The target is the large ribosomal subunit protein bL25 from the Parcubacteria group.

Target sequence: MVELTAKIREKIGGGIKTLRRQGILPAVLYGQGKNLPIQVSHQDFTKVLKDAGESTLVKLLVEGADGQTEEKNVLIHDVKKEPINDKVIHADFYEVSMSEKITATVPLVFVGESVAVKALGGTLMKSISEVEIKALAKDLMRGIEVNVGVLATFDDRISIKDLMVPAGVEILAEPDEVIALILPPRKEEVVAPVGEEVAEAKATEGAQEEGESEKEEKE

Starting binder sequence: SIILKIIIKLEEIIEILMREIKELRREIIRNPEKKEELEKEIKEVFKKLRKARKMKVESVLERQKMLQQ

Modelled complex:
Amino acid sequence: MVELTAKIREKIGGGIKTLRRQGILPAVLYGQGKNLPIQVSHQDFTKVLKDAGESTLVKLLVEGADGQTEEKNVLIHDVKKEPINDKVIHADFYEVSMSEKITATVPLVFVGESVAVKALGGTLMKSISEVEIKALAKDLMRGIEVNVGVLATFDDRISIKDLMVPAGVEILAEPDEVIALILPPRKEEVVAPVGEEVAEAKATEGAQEEGESEKEEKE
Amino acid sequence: SIILKIIIKLEEIIEILMREIKELRREIIRNPEKKEELEKEIKEVFKKLRKARKMKVESVLERQKMLQQ
């Protein structure tokens, strides 16, 4: 379990800019119907976010003003970044109970190679890249692997029902929603260099003696 | 082409709907007393998202079919 040290912010009205200049990220810890202003090292938070994302538990070590440290199980939530430099400027933490189910967003990790891509020249289309799950905190995961190797033809689909998740994990999506498929190869839209046209013809087989009834250009 | 413009627009709509769901989830965390109300809104946004994703898949397949003719 990834750890992150935090300190309680007592009252920081107009001092937030100063904290950020010192490499400190202001944040809020939510839980139990209450919120707690906290601060964390920007550098430490960035490392933790890279490892845990928003879908695995983080052990938050919260130091009080009296020097006592409390351990809390949290999810990182609501990460905001500056548009230009991608620096985190805001984050929330959500305290979770180990005994109740929680909702988290989990990315889909596409693994393997499809015969339709490798041998038939198709293109992988990813329609869904992340899903919400409902699970106990112990069953949370960094990602769900999706094996594209099962996509052997252009008619094959991977749907939500095909995902392999542990018992106790509920995916909050319709089972028939399409996650991924392989698009058939297509001719490039015409830019008209002769070399490209010849290469495309070689790649598509030389079955052109009858004048391709399915091969018409649309502009 | 027209179908390509439709696909691009659907991608934009999908991004907006996904962002809206995330914002509604954030509001539940910040205002748990509104949880039932906000989850009802999330369900409606998910219906729109599912429809937009289905339309995008169909449009991409239709475009591929046209390019092969």

Every structure and binding effect described here is computed, and however plausible, none has been measured.

The first step is Q68S, near the end of the binder's second helix, and its predicted effect is to leave binding about as it is. The glutamine rests against the target's P184 and hydrogen bonds to the backbone of P185. The shorter serine holds on to neither, and the binder repositions. Those loop contacts seem dispensable, but with nothing gained, the starting sequence remains the best design so far.

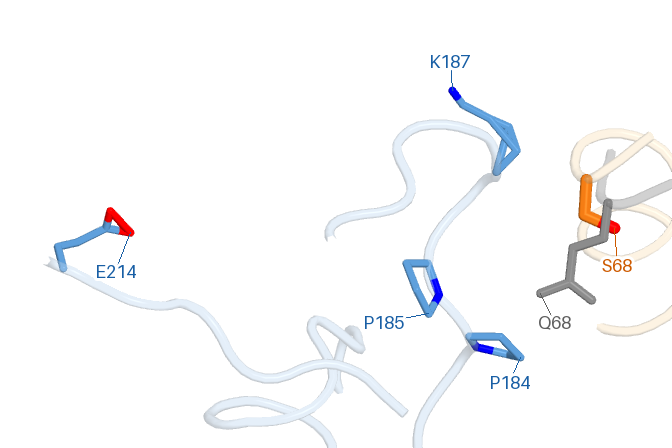
Q68S near the target's P184 and P185, with the old side chain in gray, the new one in orange and target residues in blue. Only one of the repeated predictions is pictured each time, with dashes for its possible hydrogen bonds; some don't hold up in repeat predictions, and the text doesn't count them.

With L61I, the modelled grip on the target neither tightens nor loosens appreciably. The leucine, in the second helix, brushes the target's R157, L181 and L183, while isoleucine grazes only R157. A hydrophobic side chain of the same size appears to serve equally well, and the leucine stays.

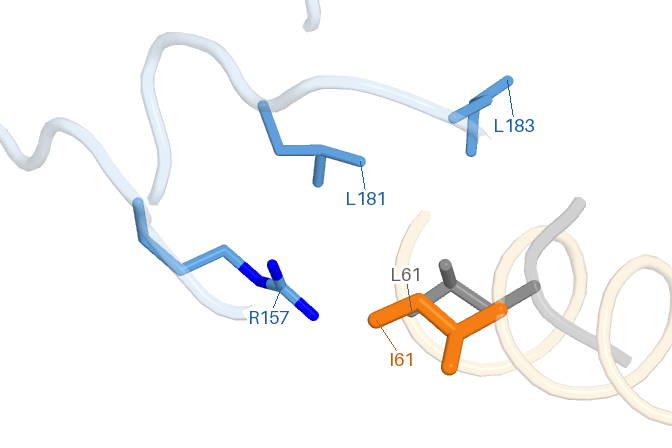
L61I beside the target's R157, L181 and L183.

The L61A form of the binder is predicted to grip less tightly. Alanine loses the leucine's light contacts, and the binder settles differently, bringing its R26 against the target's H77 and its R50 into a salt bridge with E177. These gains evidently fall short. Since isoleucine is tolerated, hydrophobic bulk at position 61 probably helps seat the helix, so the leucine is kept.

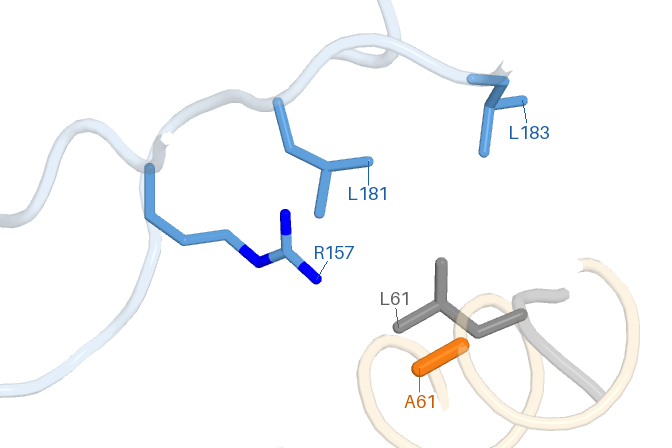
L61A with the target's R157, L181 and L183.

What M66Q does to computed binding is very little. Neither the methionine nor the more polar glutamine makes lasting contact with the target from this spot in the second helix. The binder moves, to no advantage, and the replacement is dropped.

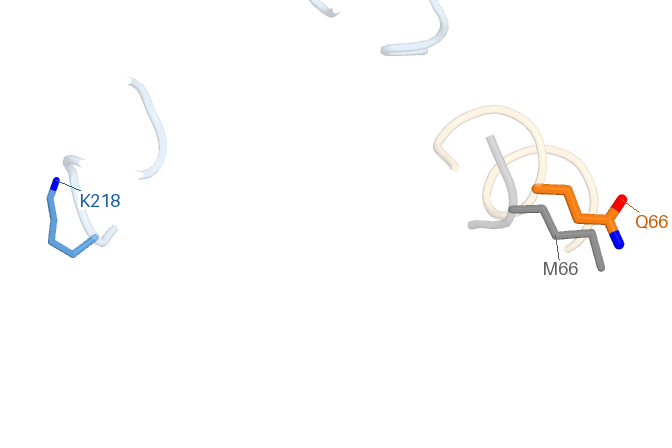
M66Q and the target's K218.

The predicted grip of the R26T variant tightens. In the binder's first helix, the arginine lies against the target's D78 and forms a salt bridge with it, but also carries its positive charge close to K80. Threonine gives up the bridge, still touches D78, and nestles against H77 with a hydrogen bond. A short polar side chain may fit this patch more closely while avoiding the repulsion. R26T becomes the best design so far, and the next steps build on it.

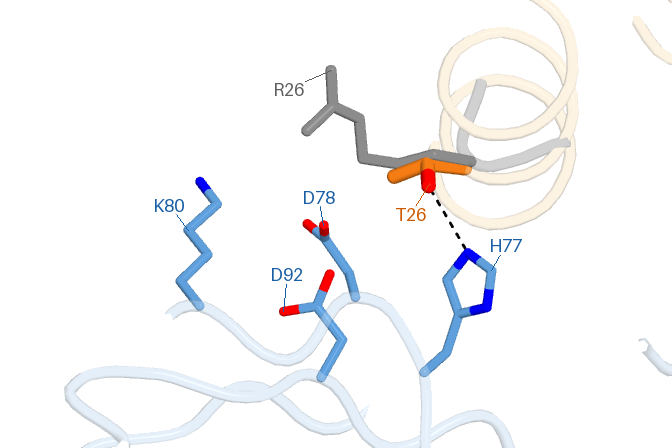
R26T among the target's H77, D78, K80 and D92.

The R53Y form is expected to hold the target far less tightly. The arginine, in the second helix, leans on the target's I128, and so does the tyrosine, although the binder's placement changes. That retained contact does not explain so large a loss. The arginine stays.

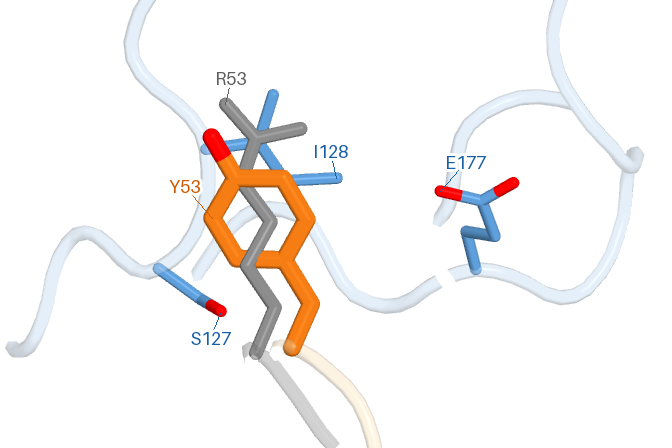
R53Y near the target's S127, I128 and E177.

R30K leaves predicted binding roughly unchanged. From the first helix, the arginine lies against the target's Y30, hydrogen bonds to it and forms salt bridges with D78 and D92, though it also sits near the positive K80. Lysine keeps only the packing with Y30, and as the binder shifts, its T26 leaves the target's D78. Lysine's charge may still suit this acidic patch without fixed bridges, but it earns no place in the design.

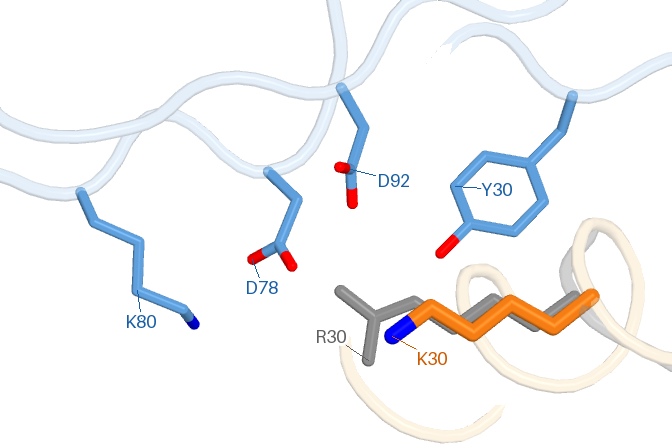
R30K with the target's Y30, D78, K80 and D92.

The grip of the T26Q variant loosens in the prediction. Glutamine still touches the target's H77 and D78, but its hydrogen bond goes to D78 instead of H77. Both arginine and glutamine are longer than threonine and lack its bond to H77, which suggests that a compact side chain bonding to the histidine is what counts. Threonine is retained.

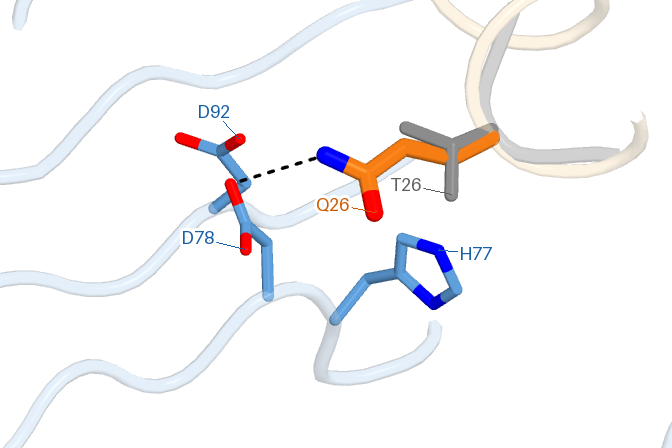
T26Q beside the target's H77, D78 and D92.

The R30I form of the binder has a weaker computed hold. Like lysine, isoleucine keeps the packing against the target's Y30 and loses the hydrogen bond and salt bridges, while the binder moves and its T26 parts from D78. The contacts therefore do not separate the two replacements. A likely difference is that isoleucine offers no positive charge to the target's D78 and D92. It is set aside.

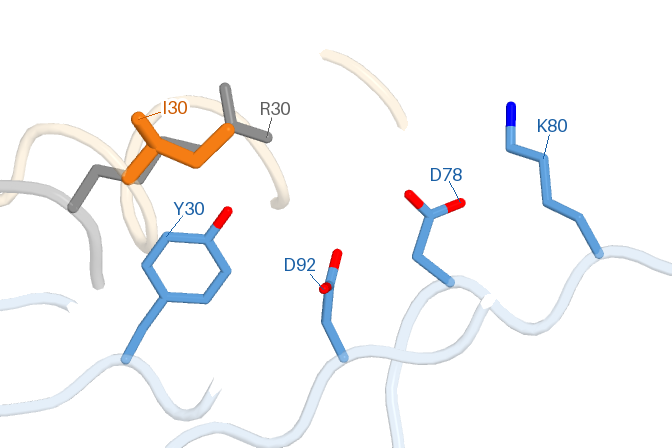
R30I among the target's Y30, D78, K80 and D92.

What R53K does to modelled binding is weaken it sharply. Lysine only skims the target's I128 and E177, where arginine rests properly against I128, and the binder sits differently. Positive charge alone is apparently not enough here, so the arginine remains.

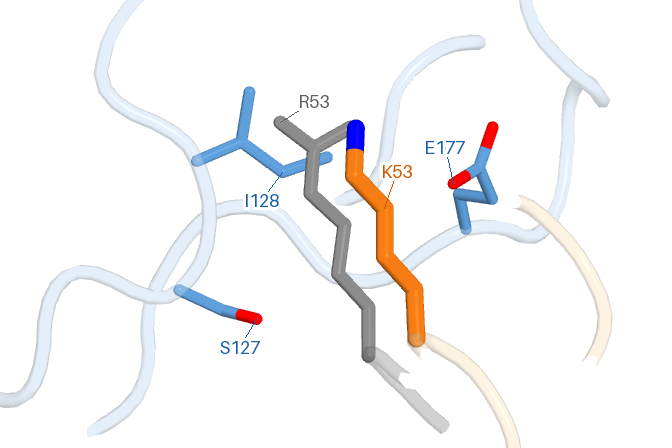
R53K near the target's S127, I128 and E177.

With E36D, the expected grip stays about the same. This position in the second helix does not engage the target as either glutamate or aspartate, and the replacement merely shortens an acidic side chain. It is not carried forward.

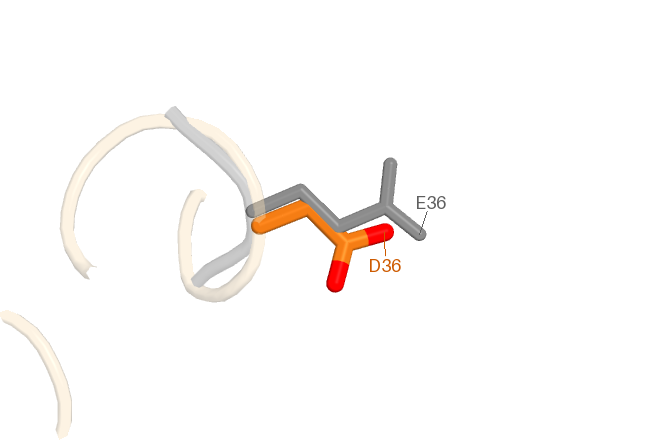
E36D, with no target residue close enough to be drawn.

The R53M form is predicted to bind far less tightly. No reliable placement on the target emerges, so methionine's contacts cannot be compared with arginine's packing against the target's I128. An aromatic ring, another positive charge and a flexible hydrophobic chain have now each cost a great deal. Arginine's combination of reach and a flat, charged tip may be what matters, and it is kept.

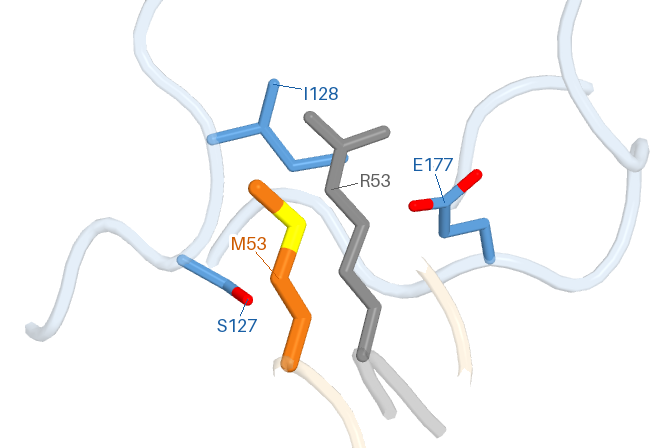
R53M with the target's S127, I128 and E177.

The computed effect of R30W is to weaken binding. Tryptophan loses the arginine's contacts with the target's Y30, D78 and D92 and just grazes N35. The binder is displaced, and its T26 again loses the target's D78. A bulky, neutral ring seems a poor match for a site that accepts long, positive side chains, and the replacement is discarded.

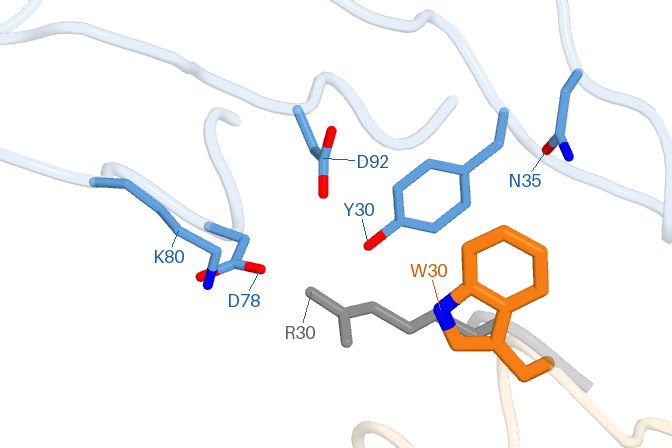
R30W among the target's Y30, N35, D78 and D92.

The modelled grip of the K22N variant hardly changes. The lysine, in the first helix, brushes the target's H77, and asparagine brushes both H77 and D78. As the binder adjusts, its R50 gains a salt bridge with the target's E174 while its T26 slips off D78. These changes may cancel out, and the lysine stays.

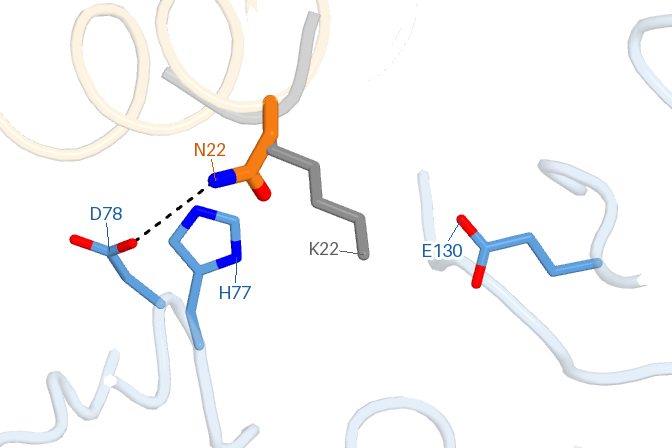
K22N near the target's H77, D78 and E130.

The F46K form of the binder grips more tightly in the prediction. The phenylalanine, in the second helix, presses a nonpolar ring against the target's acidic E132. With the binder repositioned, lysine makes a salt bridge to that glutamate and a hydrogen bond to the backbone of L172. Giving these polar groups a charged partner plausibly explains the gain. R26T/F46K is now the best design so far and the basis for further steps.

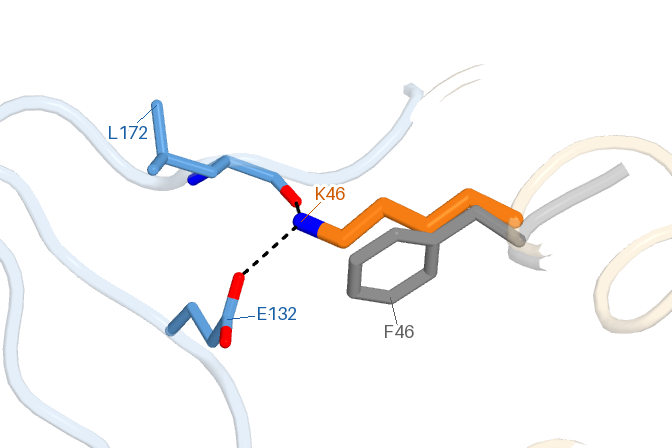
F46K beside the target's E132 and L172.

I21V makes little difference to predicted binding. From the first helix, isoleucine and the smaller valine both make only glancing contact with the target's E132. A shift takes the binder's R63 away from the like-charged R186 of the target, but no clear benefit follows, and the isoleucine remains.

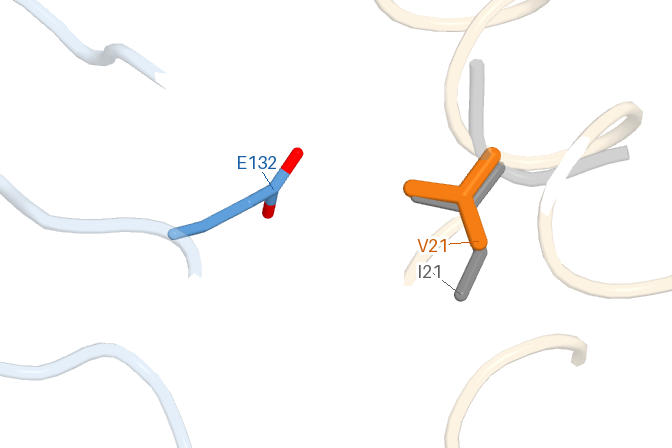
I21V and the target's E132.

With R19K, the computed grip is neither clearly tighter nor looser. Both positive side chains stand in the first helix without a stable partner on the target. The binder moves and its R30 loses the salt bridge to the target's D78, at no evident cost. The replacement is not adopted.

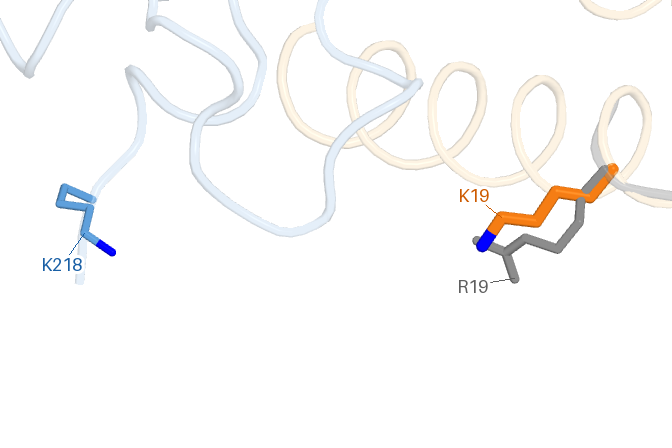
R19K and the target's K218.

The V57L form is expected to grip about as tightly as the best design so far. The valine, in the second helix, lightly touches the target's M125, S127 and L181, whereas the larger leucine fits against M125, V178 and L181. The binder shifts, however, and its K56 loses contact with the target's M125. The added packing may simply replace what is lost, and the valine is kept.

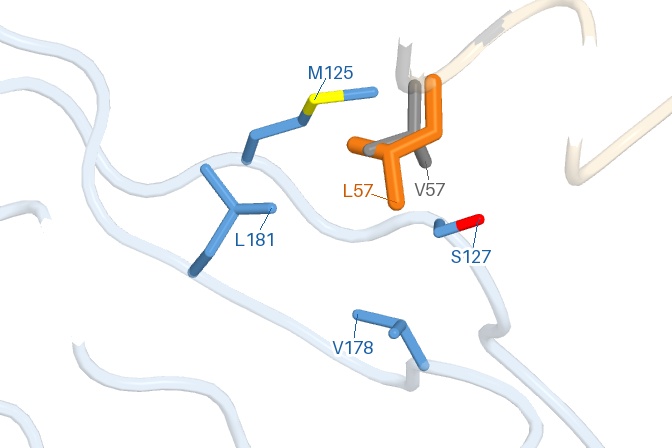
V57L among the target's M125, S127, V178 and L181.

The best design overall is R26T/F46K, with a confidently modelled interface and predicted binding far better than that of the starting sequence.

Final binder sequence: SIILKIIIKLEEIIEILMREIKELRTEIIRNPEKKEELEKEIKEVKKKLRKARKMKVESVLERQKMLQQ

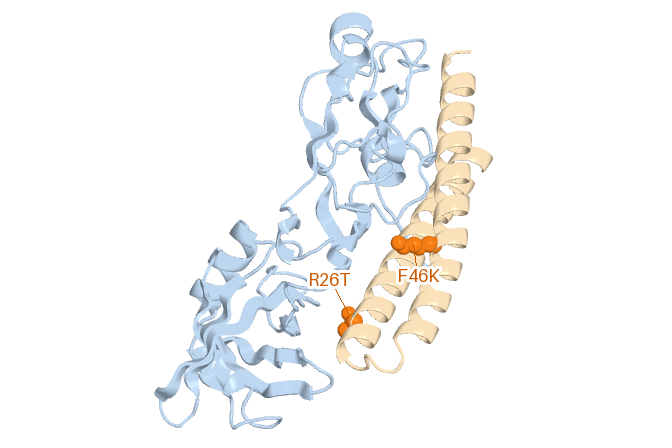
The whole final complex, with the target in pale blue, the binder in pale orange and the side chains that differ from the start as orange spheres.

On the binder's first helix, the predictions favor a small polar threonine at position 26, hydrogen bonded to the target's H77, over longer arginine or glutamine. Position 30 prefers a long, positive side chain facing the target's Y30, D78 and D92, with arginine and lysine comparable and isoleucine and tryptophan best avoided. The binder's M18, R25 and I29 complete this side, meeting the target's E130, its T103 and E132, and its Y30, H77 and Y94, respectively, though none of them was varied.

On the second helix, the predictions favor lysine over phenylalanine at position 46, paired with the target's E132 and the backbone of L172. Position 61 wants hydrophobic bulk such as leucine or isoleucine rather than alanine. The binder's R50, K56, V60, Q64 and L67, also untested, lie along the target's E174, E177, M125, L183, P184 and R186. Above all, the predictions favor keeping arginine at position 53 against the target's I128: its contact looks modest, yet tyrosine, lysine and methionine each bring a large loss in computed binding.